# Mutational analysis of an antibody Fv designed against an SGNH hydrolase-type esterase domain

The target was an SGNH hydrolase-type esterase domain-containing protein from Neognathae.

Target sequence: MRMEMKIDAVSCPELATHPHALGLPQQRKKRKVIVVGDSFLRGTEGPICRPDPSHREVSCLPGARIKDIQKNLPTLVRPSDYYPLLVFQVGGDEVATSSPRAMKRDFRALGRLVKGSGAQVVFSSIPPLAGIEEGINRKSQQINSWLRGWCNRQNFGFLDHGMIYRTPGLLATGGASLTQSGRRILGQELAGLIERALN

Starting Fv, numbered sequentially along each chain: VH: EVQLQQSGAELVKPGASVKLSCTASGFNLAFEFIHWVKQRPEQGLEWIGRIDVQYGETKYDPKFQGKATITADTSSNTAYLQLSSLTSEDTAVYYCARGLGADYWGQGTTLTVSS VL: DIVLTQSQKFMSTSVGDRVSVTCKASQNIEDDLAWYQQKPGQSPKALIYSASRRASGVPDRFTGSGSGTDFTLTISNVQSEDLAEYFCQQTYGGTGTFGGGTKLEIK

Backbone model:
């Protein structure tokens, strides 16, 4: 039975790969970059993917808990990916409602899934935000402190967003999402991380 | 392709110092951990230490405290192992490796300490 | 200091057999244990990480088990190319100490 998978599977990313004809130098394998996370990633695709759209993707799973990311990860990382770079921006949607103990447990489970898989793994911090209840920001910083230490022990990379997202104008009305300026800054941070990791 | 290329064999005198190198290609060290491992002839593997390249932070096995110094230079994409006050006990193959549960190993550098 | 003990320094087996290599940690290291294979003249090769997860490209006849302090690498249906030395490594606490190694020989 032939599903004509080339119709469905001929999505833009696969077609952008240009296998060379016989007699021409082989195209070097390029690293796949997968940025995965919750609603914080909404709208960051441009800055992240633009330098190499066929080898970079952003998987935004709004509302996802860390354990939901873990469950979706096998569908995001393919066995054929060449030395993938995995960048996680997770925990931000969950931090208001989950205990630090539960989040740490779930980070450890996610880490076990990716450790030794051949991927380069980087976690980014849960940024403290302007206009959000300060108890939530303190919980984020508690988790970030642990997350940095845990990444060190597991030999994962770590990107600390610092306090940049406490800057006025980066959160939309209601304080639950980034403005266009906020999305641009986050996209630039993640794009910069990717450039440093690849080059 | 992803590789860790180590410097060539070294023959040095007791009491000297030596600096071994491990250069990454196909990826940047900036977000990596580089581990150094010693293996004496027909002996097991001894973990020397590692560097968190992003922060320049090192950890060492107590046996190598004061003997080994691990550094990295992101501009040359190279990690280094410096060994001081060499003795015959330092004669070994030295490996660099990427990360815990290391999925990429260098080819090893043979160090011979002999008068 | 975390000490890993591989009590079996040498093991002898035949093609097709099932063998188990053990590793005991001096303290609870959860599942932060890796297994390596080293053939003569070669760099070590990762087999197992996180106690039980196979590294990419490792045949399914290699399995890891255990947690806490007691860990086992099992090789089922041993092949002639499995002649090697096997090391455990703790990956707990940001260090990476190794066990003493177990040499597997084919009769």
């Amino acid at each position: 039975m032939r599903m004509e998978m080339k119709i469905d599977a001929v999505s833009c990313p696969e077609l952008a790969t240009h296998p060379h004809a016989l007699g021409l130098p082989q195209q070097r394998k390029k690293r796949k970059v997968i940025v995965v996370g919750d609603s914080f990633l909404r709208g960051t695709e441009g800055p992240i993917c633009r330098p190499d759209p066929s080898h970079r993707e952003v998987s935004c799973l709004p509302g996802a808990r860390i354990k939901d990311i873990q469950k979706n990860l096998p569908t995001l990382v393919r066995p054929s990916d060449y030395y993938p770079l995995l960048v996680f921006q997770v925990g931000g949607d969950e931090v208001a409602t989950s205990s630090p103990r539960a989040m740490k447990r779930d980070f450890r489970a996610l880490g076990r899934l990716v450790k030794g898989s051949g991927a380069q793994v980087v976690f980014s911090s849960i940024p403290p935000l302007a206009g959000i209840e300060e108890g939530i920001n303190r919980k984020s910083q508690q988790i970030n402190s642990w997350l940095r230490g845990w990444c060190n022990r597991q030999n994962f990379g770590f990107l600390d967003h610092g306090m940049i997202y406490r800057t006025p104008g980066l959160l939309a009305t209601g304080g639950a999402s980034l403005t266009q300026s906020g999305r641009r800054i986050l996209g630039q941070e993640l794009a910069g991380l990717i450039e440093r990791a690849l080059n | 392709e992803v590789q860790l290329q180590q410097s060539g064999a070294e023959l040095v005198k007791p009491g000297a110092s030596v600096k071994l190198s491990c250069t990454a290609s196909g990826f940047n060290l900036a977000f990596e951990f580089i581990h150094w491992v010693k293996q004496r002839p027909e002996q097991g593997l001894e973990w020397i230490g590692r560097i968190d390249v992003q922060y320049g932070e090192t950890k060492y096995d107590p046996k190598f405290q004061g003997k080994a110094t691990i550094t990295a230079d992101t501009s040359s994409n190279t990690a280094y192992l410096q060994l001081s006050s060499l003795t015959s006990e330092d004669t070994a193959v030295y490996y660099c490796a990427r990360g815990l549960g290391a999925d990429y190993w260098g080819q090893g550098t043979t160090l011979t300490v002999s008068s | 200091d975390i000490v890993l003990t591989q009590s079996q320094k040498f093991m002898s087996t035949s093609v097709g057999d099932r063998v188990s290599v053990t590793c005991k940690a001096s303290q609870n290291i959860e599942d932060d244990l890796a297994w390596y294979q080293q053939k003569p003249g070669q760099s070590p090769k990762a087999l197992i990480y996180s106690a039980s997860r196979r590294a990419s490209g490792v045949p399914d006849r290699f399995t890891g088990s255990g947690s806490g302090t007691d860990f086992t690498l099992t090789i089922s249906n041993v092949q002639s190319e499995d002649l090697a030395e096997y090391f455990c490594q703790q990956t707990y606490g940001g260090t990476g100490t190794f066990g003493g190694g177990t040499k597997l020989e084919i009769k």

All structures and binding outcomes described here were computed rather than measured.

## The light chain and the contacts around target Asn152

The first step, with the starting design as the reference, changed light Asp32 to Glu and light Arg53 to His. The aspartate had grazed target Lys115 and Gln154, while the arginine rested against target Leu113. The predicted effect on binding was strongly unfavorable. No reliable pose emerged, so neither mutation could be singled out.

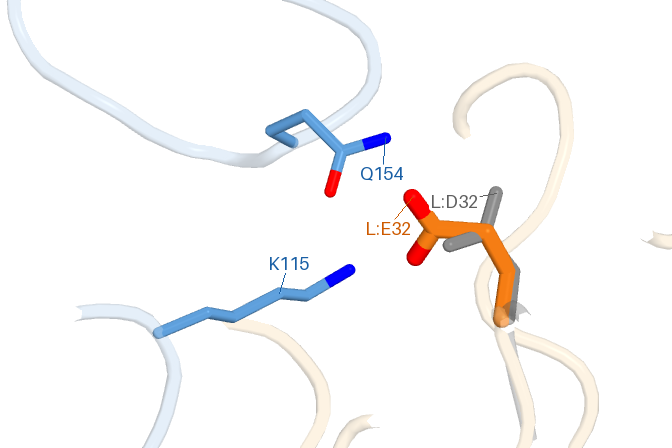
Light Asp32 to Glu, overlaid on the reference pose near Lys115 and Gln154, with the old side chain gray, the new one orange and target residues blue. Dashes in these pictures mark polar contacts in a single prediction; a bond that most other predictions lack is treated as absent in the text.

Next, heavy Arg50 was changed to Leu and heavy Glu57 to Pro. Both CDR-H2 residues had hydrogen-bonded to target Asn152. The computed call was far worse, and the binder could not be placed with confidence. Neither replacement side chain can form hydrogen bonds, which may have left the target's amide short of partners.

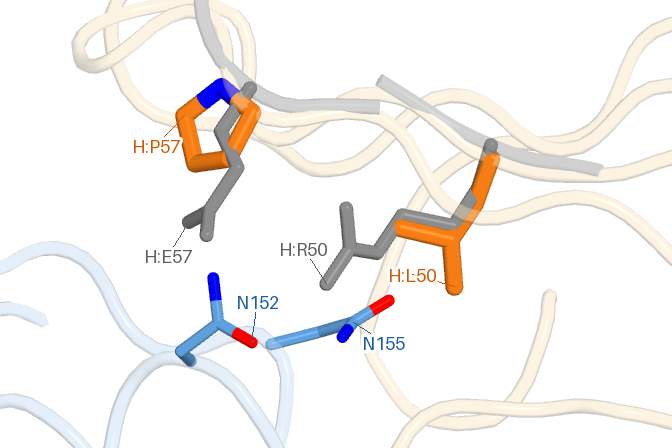
Heavy Arg50 to Leu and Glu57 to Pro, overlaid on the reference pose near target Asn152 and Asn155.

The third step combined heavy Val53 to Thr, Leu100 to Arg and Ala102 to Pro. Only the leucine had made steady contact, lying against target Asn155 and bonding to it through the backbone. The variant was predicted to bind about as before and was not retained. The arginine packed against target Asn155 and Phe156, the proline brushed Gly118, and hydrogen bonds gained and lost elsewhere may have cancelled out.

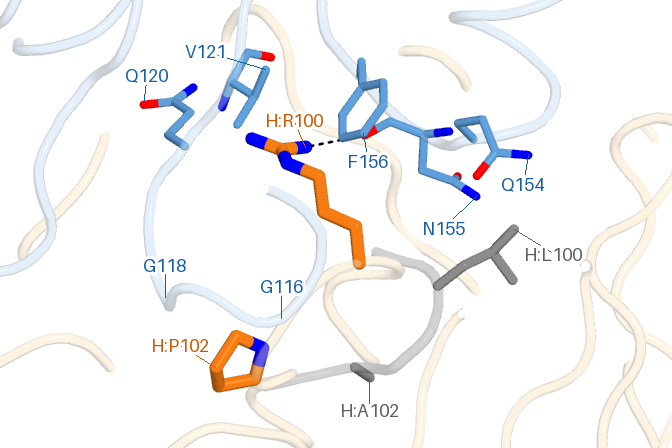
Heavy Leu100 to Arg and Ala102 to Pro, with target Gly118, Asn155 and Phe156.

Heavy Val53 to Thr and Ala102 to Pro were then paired with heavy Phe33 to His. This CDR-H1 phenylalanine had packed against target Asn152, Asn155 and Phe156. The modelled effect on binding was favorable, and the variant became the reference. Heavy His33 hydrogen-bonded to both the side chain and backbone of target Asn152, while the other two new residues made no steady contact. A polar ring plausibly suited these amides better, although three hydrogen bonds disappeared elsewhere and the histidine was never tested alone.

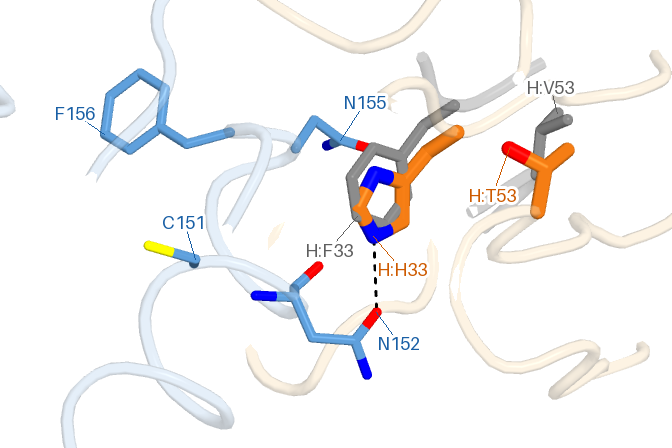
Heavy Phe33 to His and Val53 to Thr, with target Asn152, Asn155 and Phe156.

## CDR-L2 and the surroundings of heavy Phe31

The fifth step changed light Tyr49 to Arg, Ser50 to Asp and Arg53 to Tyr. The framework tyrosine had lain against target Lys115 and Gly116. The other two had touched target Arg112, with light Arg53 bonding to its backbone despite their like charges. The prediction came out far worse, with no dependable pose. Placing an arginine beside target Lys115 may have introduced repulsion, but the three effects could not be separated.

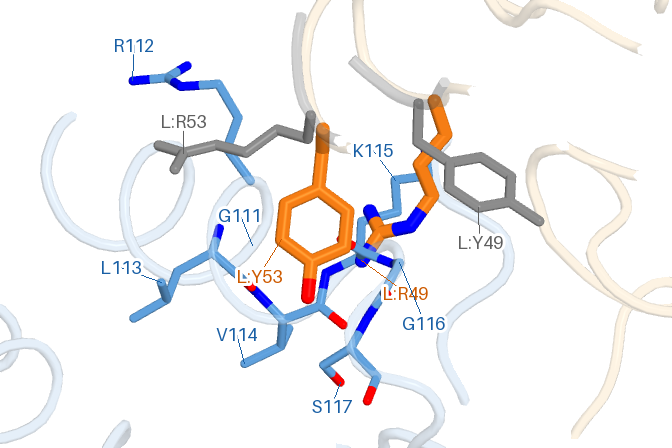
Light Tyr49 to Arg and Arg53 to Tyr, overlaid on the reference pose near target Arg112, Lys115 and Gly116.

Heavy Phe31 to Asp was tested with heavy Leu100 to Phe. The CDR-H1 ring had packed against target Val122, Gly157, Leu193, Arg196 and Ala197, whereas the leucine by now only skimmed Lys115 and Asn155. This variant was expected to bind much less readily, and its position on the target was uncertain. Burying a carboxylate in that largely nonpolar patch would probably be costly.

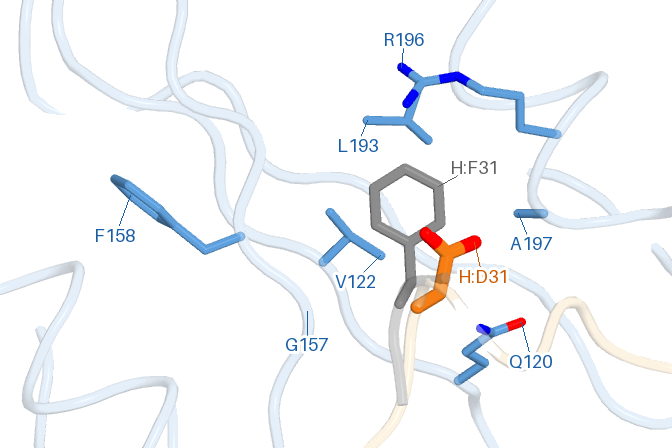
Heavy Phe31 to Asp, overlaid on the reference pose near target Val122, Leu193 and Ala197.

The seventh step combined heavy Phe31 to Gly with light Arg53 to Leu, replacing the same ring and the side chain that bonded to the backbone of target Arg112. The computed effect on binding was strongly unfavorable, again without a settled pose. Glycine would leave the patch uncovered and leucine could not supply that hydrogen bond, so either might have contributed.

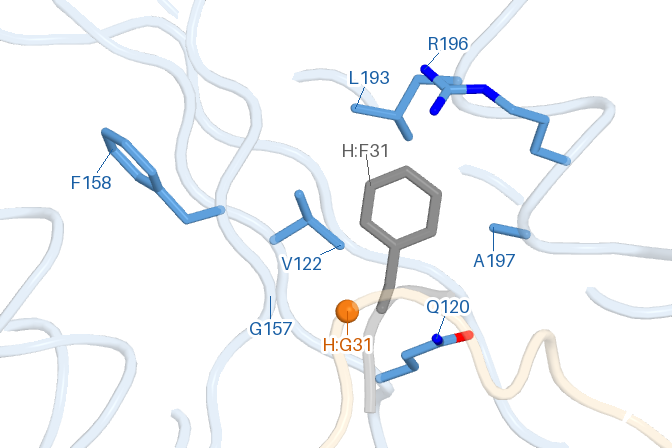
Heavy Phe31 to Gly, overlaid on the reference pose near target Val122, Leu193 and Ala197.

Heavy Phe31 to Thr followed, together with heavy Phe27 to Ile and Leu100 to His. Heavy Phe27 had rested on target Tyr83, and the other two sat as before. The modelled call was far worse. The isoleucine still met target Tyr83, and the histidine packed against Lys115 and Asn155. The threonine bonded to target Gln120 and touched Arg196 and Ala197, but did not reach Val122 or Leu193. That lost packing, with a lost bond from heavy His33 to target Asn152, may have outweighed the gains.

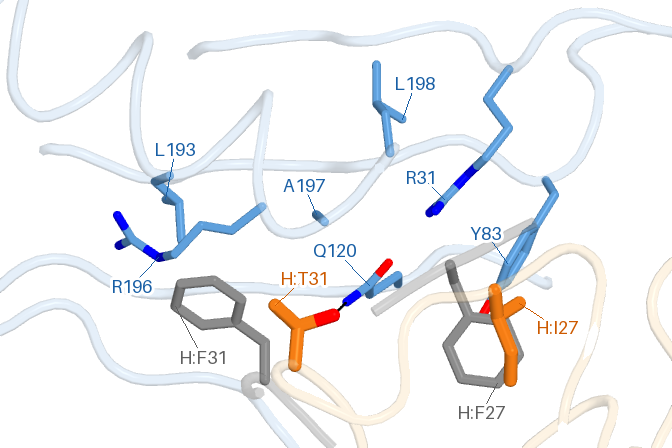
Heavy Phe31 to Thr and Phe27 to Ile, with target Tyr83, Gln120, Arg196 and Ala197.

## CDR-H3 and the neighboring loops

The ninth step changed heavy Leu100, still only loosely touching target Lys115 and Asn155, to Ile, and light Asp32, then hydrogen-bonded to target Gln154, to Thr. The variant was predicted to bind far less readily. The isoleucine packed against target Asn155, but the threonine made no steady contact, and heavy His33 lost a bond to target Asn152. The missing polar contacts offered a plausible explanation.

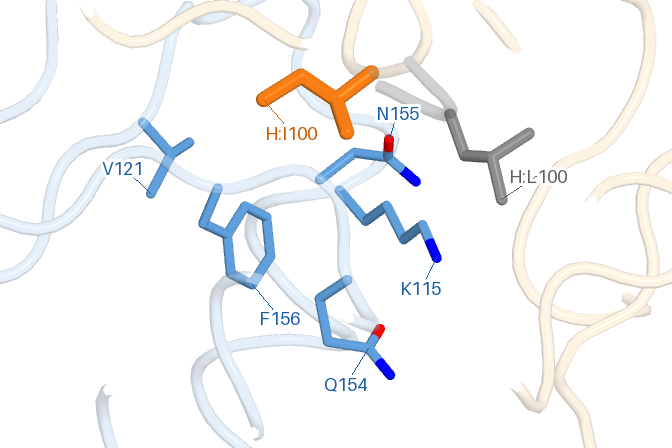
Heavy Leu100 to Ile, with target Lys115, Gln154 and Asn155.

Heavy His33 to Tyr was combined with heavy Arg98 to Tyr. The histidine had bonded to target Asn152, and the arginine had both bonded to and packed against target Tyr83. The predicted effect on binding was unfavorable. Heavy Tyr33 packed against target Asn152, Asn155 and Phe156 and bonded to the Phe156 backbone, while heavy Tyr98 kept only the packing against Tyr83. The extra aromatic surface apparently did not compensate for the original hydrogen bonds.

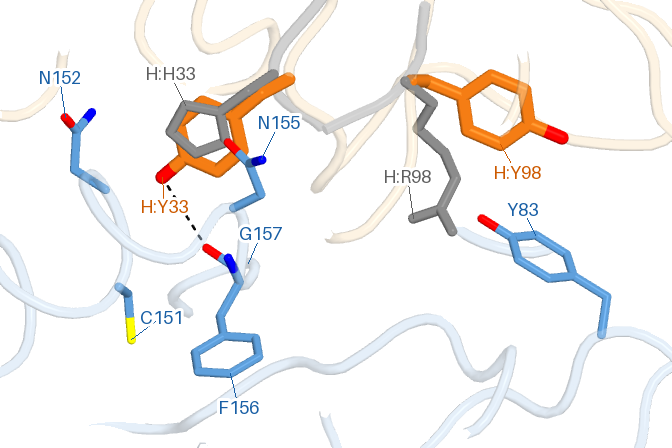
Heavy His33 to Tyr and Arg98 to Tyr, with target Tyr83, Asn152, Asn155 and Phe156.

The eleventh step changed heavy Gly26 to Ser and heavy Pro102 to Tyr. The glycine had grazed target Arg31, and the proline had no steady partner. The computed call was better, and both mutations entered the reference. The serine lightly touched target Arg31 and Tyr82, but the tyrosine made no steady contact, so direct interactions explained little. Heavy Leu100 gained packing against target Val121 and Phe156, suggesting a shift in CDR-H3.

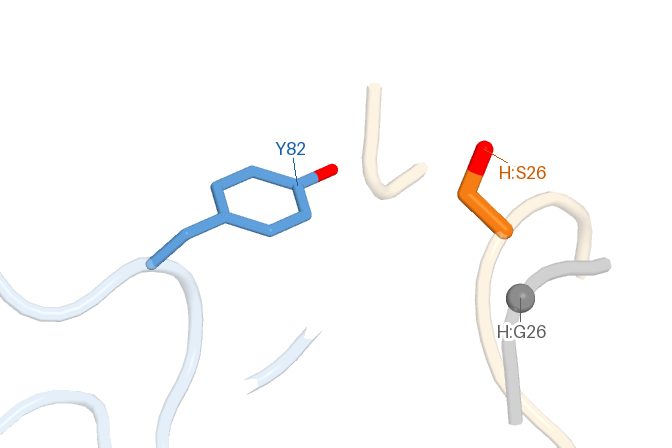
Heavy Gly26 to Ser, with target Tyr82.

Heavy Phe31 to Ile was then tested with heavy Tyr55 to Arg. The phenylalanine's contacts now included target Phe158, whose backbone was hydrogen-bonded to the tyrosine. The variant was expected to bind much less readily and yielded no reliable pose. Isoleucine, though hydrophobic, may have been the wrong shape for the patch, and the arginine may have been repelled by nearby target Arg148.

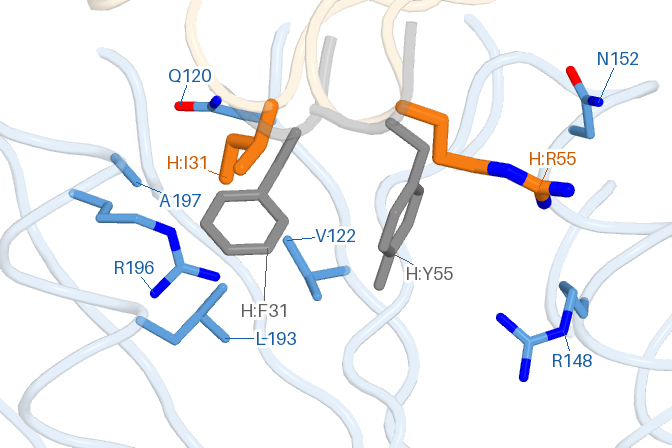
Heavy Phe31 to Ile and Tyr55 to Arg, overlaid on the reference pose near target Val122, Arg148 and Leu193.

The thirteenth step changed heavy Gly99, whose backbone bonded to target Asn155, to Ile, and returned heavy Tyr102, which lacked a steady partner, to Pro. The modelled effect on binding was favorable, and this variant became the reference. The isoleucine only brushed target Asn155, but the proline now packed against Tyr83 and Gly118. Heavy Leu100 moved from target Val121 and Phe156 to Gln154. Since the earlier proline had made no steady contact, the less flexible residue at heavy 99 may have helped reshape the loop.

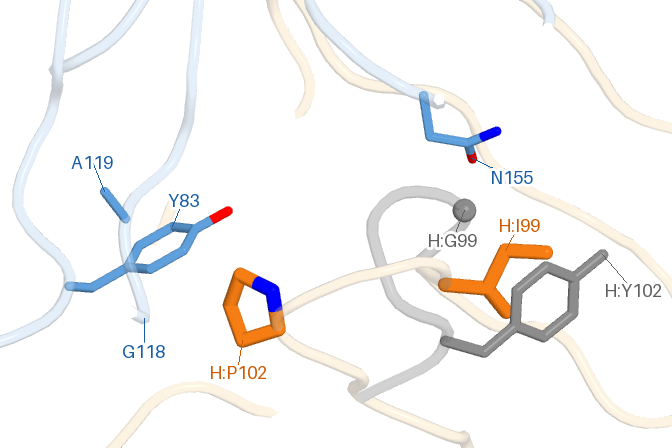
Heavy Tyr102 to Pro and Gly99 to Ile, with the old binder overlaid on the new pose near target Tyr83, Gly118 and Asn155.

## Target Tyr83 and the edges of the interface

Heavy Phe27 to Leu was combined with heavy Pro102 to Ala. Both original residues had packed against target Tyr83, and the proline also against Gly118. The prediction came out far worse. Both replacements kept those contacts, so local packing did not explain the result. A looser CDR-H3 was one possibility, as heavy Leu100 left target Gln154, but the loss of the aromatic ring could also have mattered.

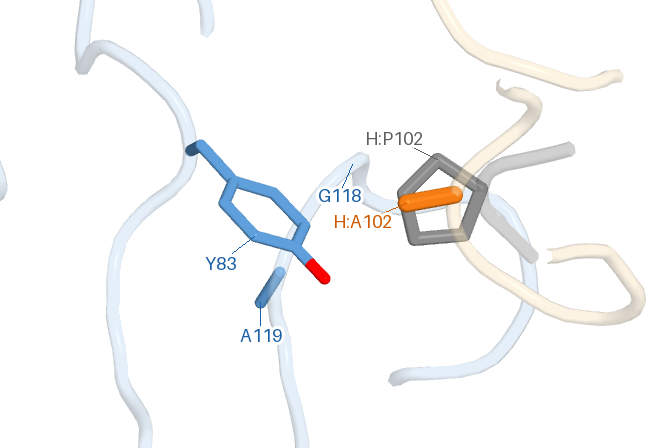
Heavy Pro102 to Ala, with target Tyr83, Gly118 and Ala119.

The fifteenth step changed heavy Asn28 to Trp and heavy Gln54 to Leu. The asparagine had bonded to the backbone of the target's C-terminal Asn199, and the glutamine had grazed target Phe158 and Arg196. The variant was predicted to bind less readily. The tryptophan spread over target Ala197, Leu198 and Asn199 and bonded to the Leu198 backbone, while the leucine remained marginal. Heavy Arg98 lost its bond to target Tyr83, perhaps because the bulky ring displaced the binder.

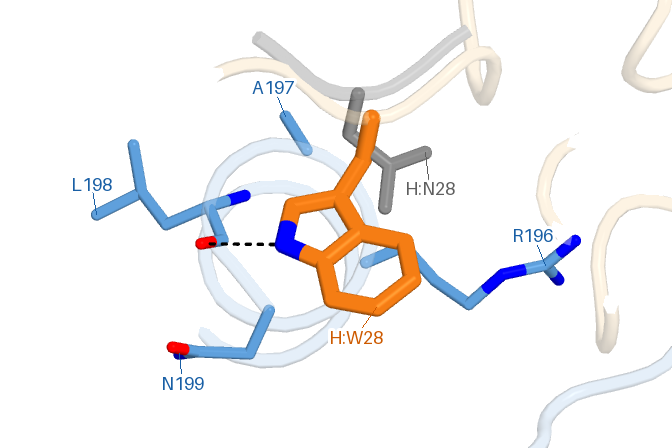
Heavy Asn28 to Trp, with target Ala197, Leu198 and Asn199.

Heavy Phe31 to Pro was tested with heavy Glu57 to Ile and Tyr104 to Trp. The phenylalanine had covered its nonpolar patch, the glutamate had formed a salt bridge with target Arg148 and a hydrogen bond with Asn152, and the tyrosine had packed against Tyr83. The computed effect on binding was strongly unfavorable. The tryptophan still met target Tyr83, but the proline touched only Ala197 and the isoleucine nothing steadily. Losing both hydrophobic packing and a charge pair was the likely cause.

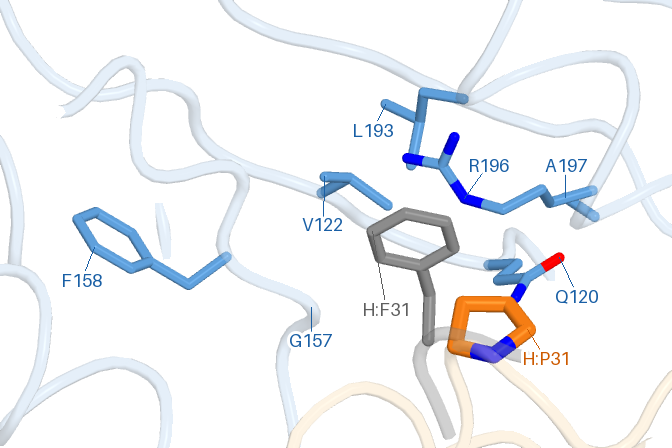
Heavy Phe31 to Pro, with target Val122, Leu193, Arg196 and Ala197.

The seventeenth step changed heavy Tyr104 to His, light Glu30 to Lys and light Ser50 to Gly. These residues had, respectively, packed against target Tyr83, formed a salt bridge with Arg108 and touched Arg112. The modelled call was worse. The histidine barely reached target Tyr83, and neither light-chain replacement made steady contact. Reversing the charge opposite target Arg108 probably contributed, and new CDR-H2 hydrogen bonds did not appear to compensate.

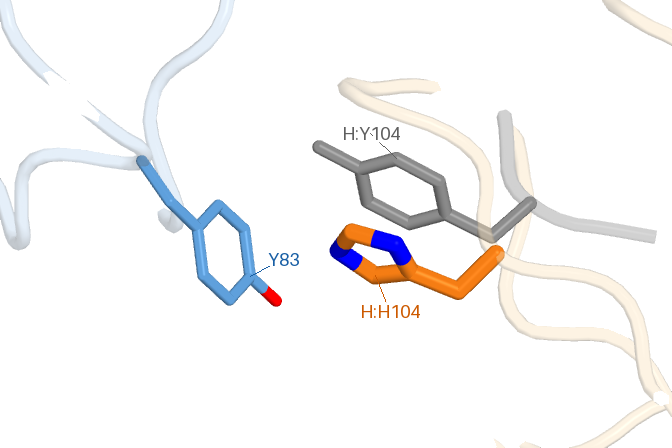
Heavy Tyr104 to His, with target Tyr83.

## The interface as a whole

The best design was that of the thirteenth step, carrying heavy Gly26 to Ser, Phe33 to His, Val53 to Thr, Gly99 to Ile and Ala102 to Pro, with the light chain unchanged. It was predicted to bind far better than the starting design, with a confidently modelled interface.

Final sequence: VH: EVQLQQSGAELVKPGASVKLSCTASSFNLAFEHIHWVKQRPEQGLEWIGRIDTQYGETKYDPKFQGKATITADTSSNTAYLQLSSLTSEDTAVYYCARILGPDYWGQGTTLTVSS VL: DIVLTQSQKFMSTSVGDRVSVTCKASQNIEDDLAWYQQKPGQSPKALIYSASRRASGVPDRFTGSGSGTDFTLTISNVQSEDLAEYFCQQTYGGTGTFGGGTKLEIK

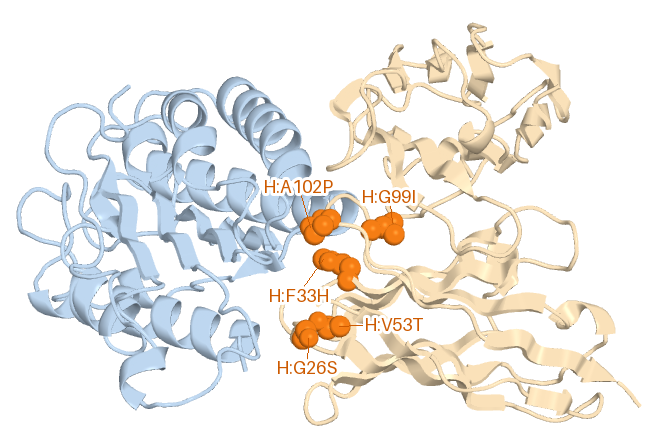
The final complex, with the target pale blue, the binder pale orange and side chains that differ from the start as orange spheres.

Because every step combined mutations, the preferences at individual positions remained inferences. The predictions favored a large aromatic side chain at heavy 31, against target Val122, Phe158, Leu193, Arg196 and Ala197; every variant replacing that phenylalanine fared far worse. Around target Tyr83, they favored heavy Phe27, Pro102 and Tyr104 for packing, with heavy Glu32 and Arg98 supplying hydrogen bonds. Target Asn152 and Asn155 appeared best served by polar partners such as heavy His33 and His35, with heavy Leu100 packed alongside and heavy Tyr55 bonding to the nearby target backbone.

The favored design also set acidic side chains opposite the target's arginines: heavy Glu57 against Arg148, light Glu30 against Arg108 and light Asp31 against Arg112. It kept light Asp32 and Arg53 as hydrogen-bond partners for target Gln154 and the Arg112 backbone. Overall, the predictions argued against shrinking heavy Phe31, adding bulk at heavy 28, placing new positive charge near the target's basic residues, or trading established hydrogen bonds and salt bridges for nonpolar side chains.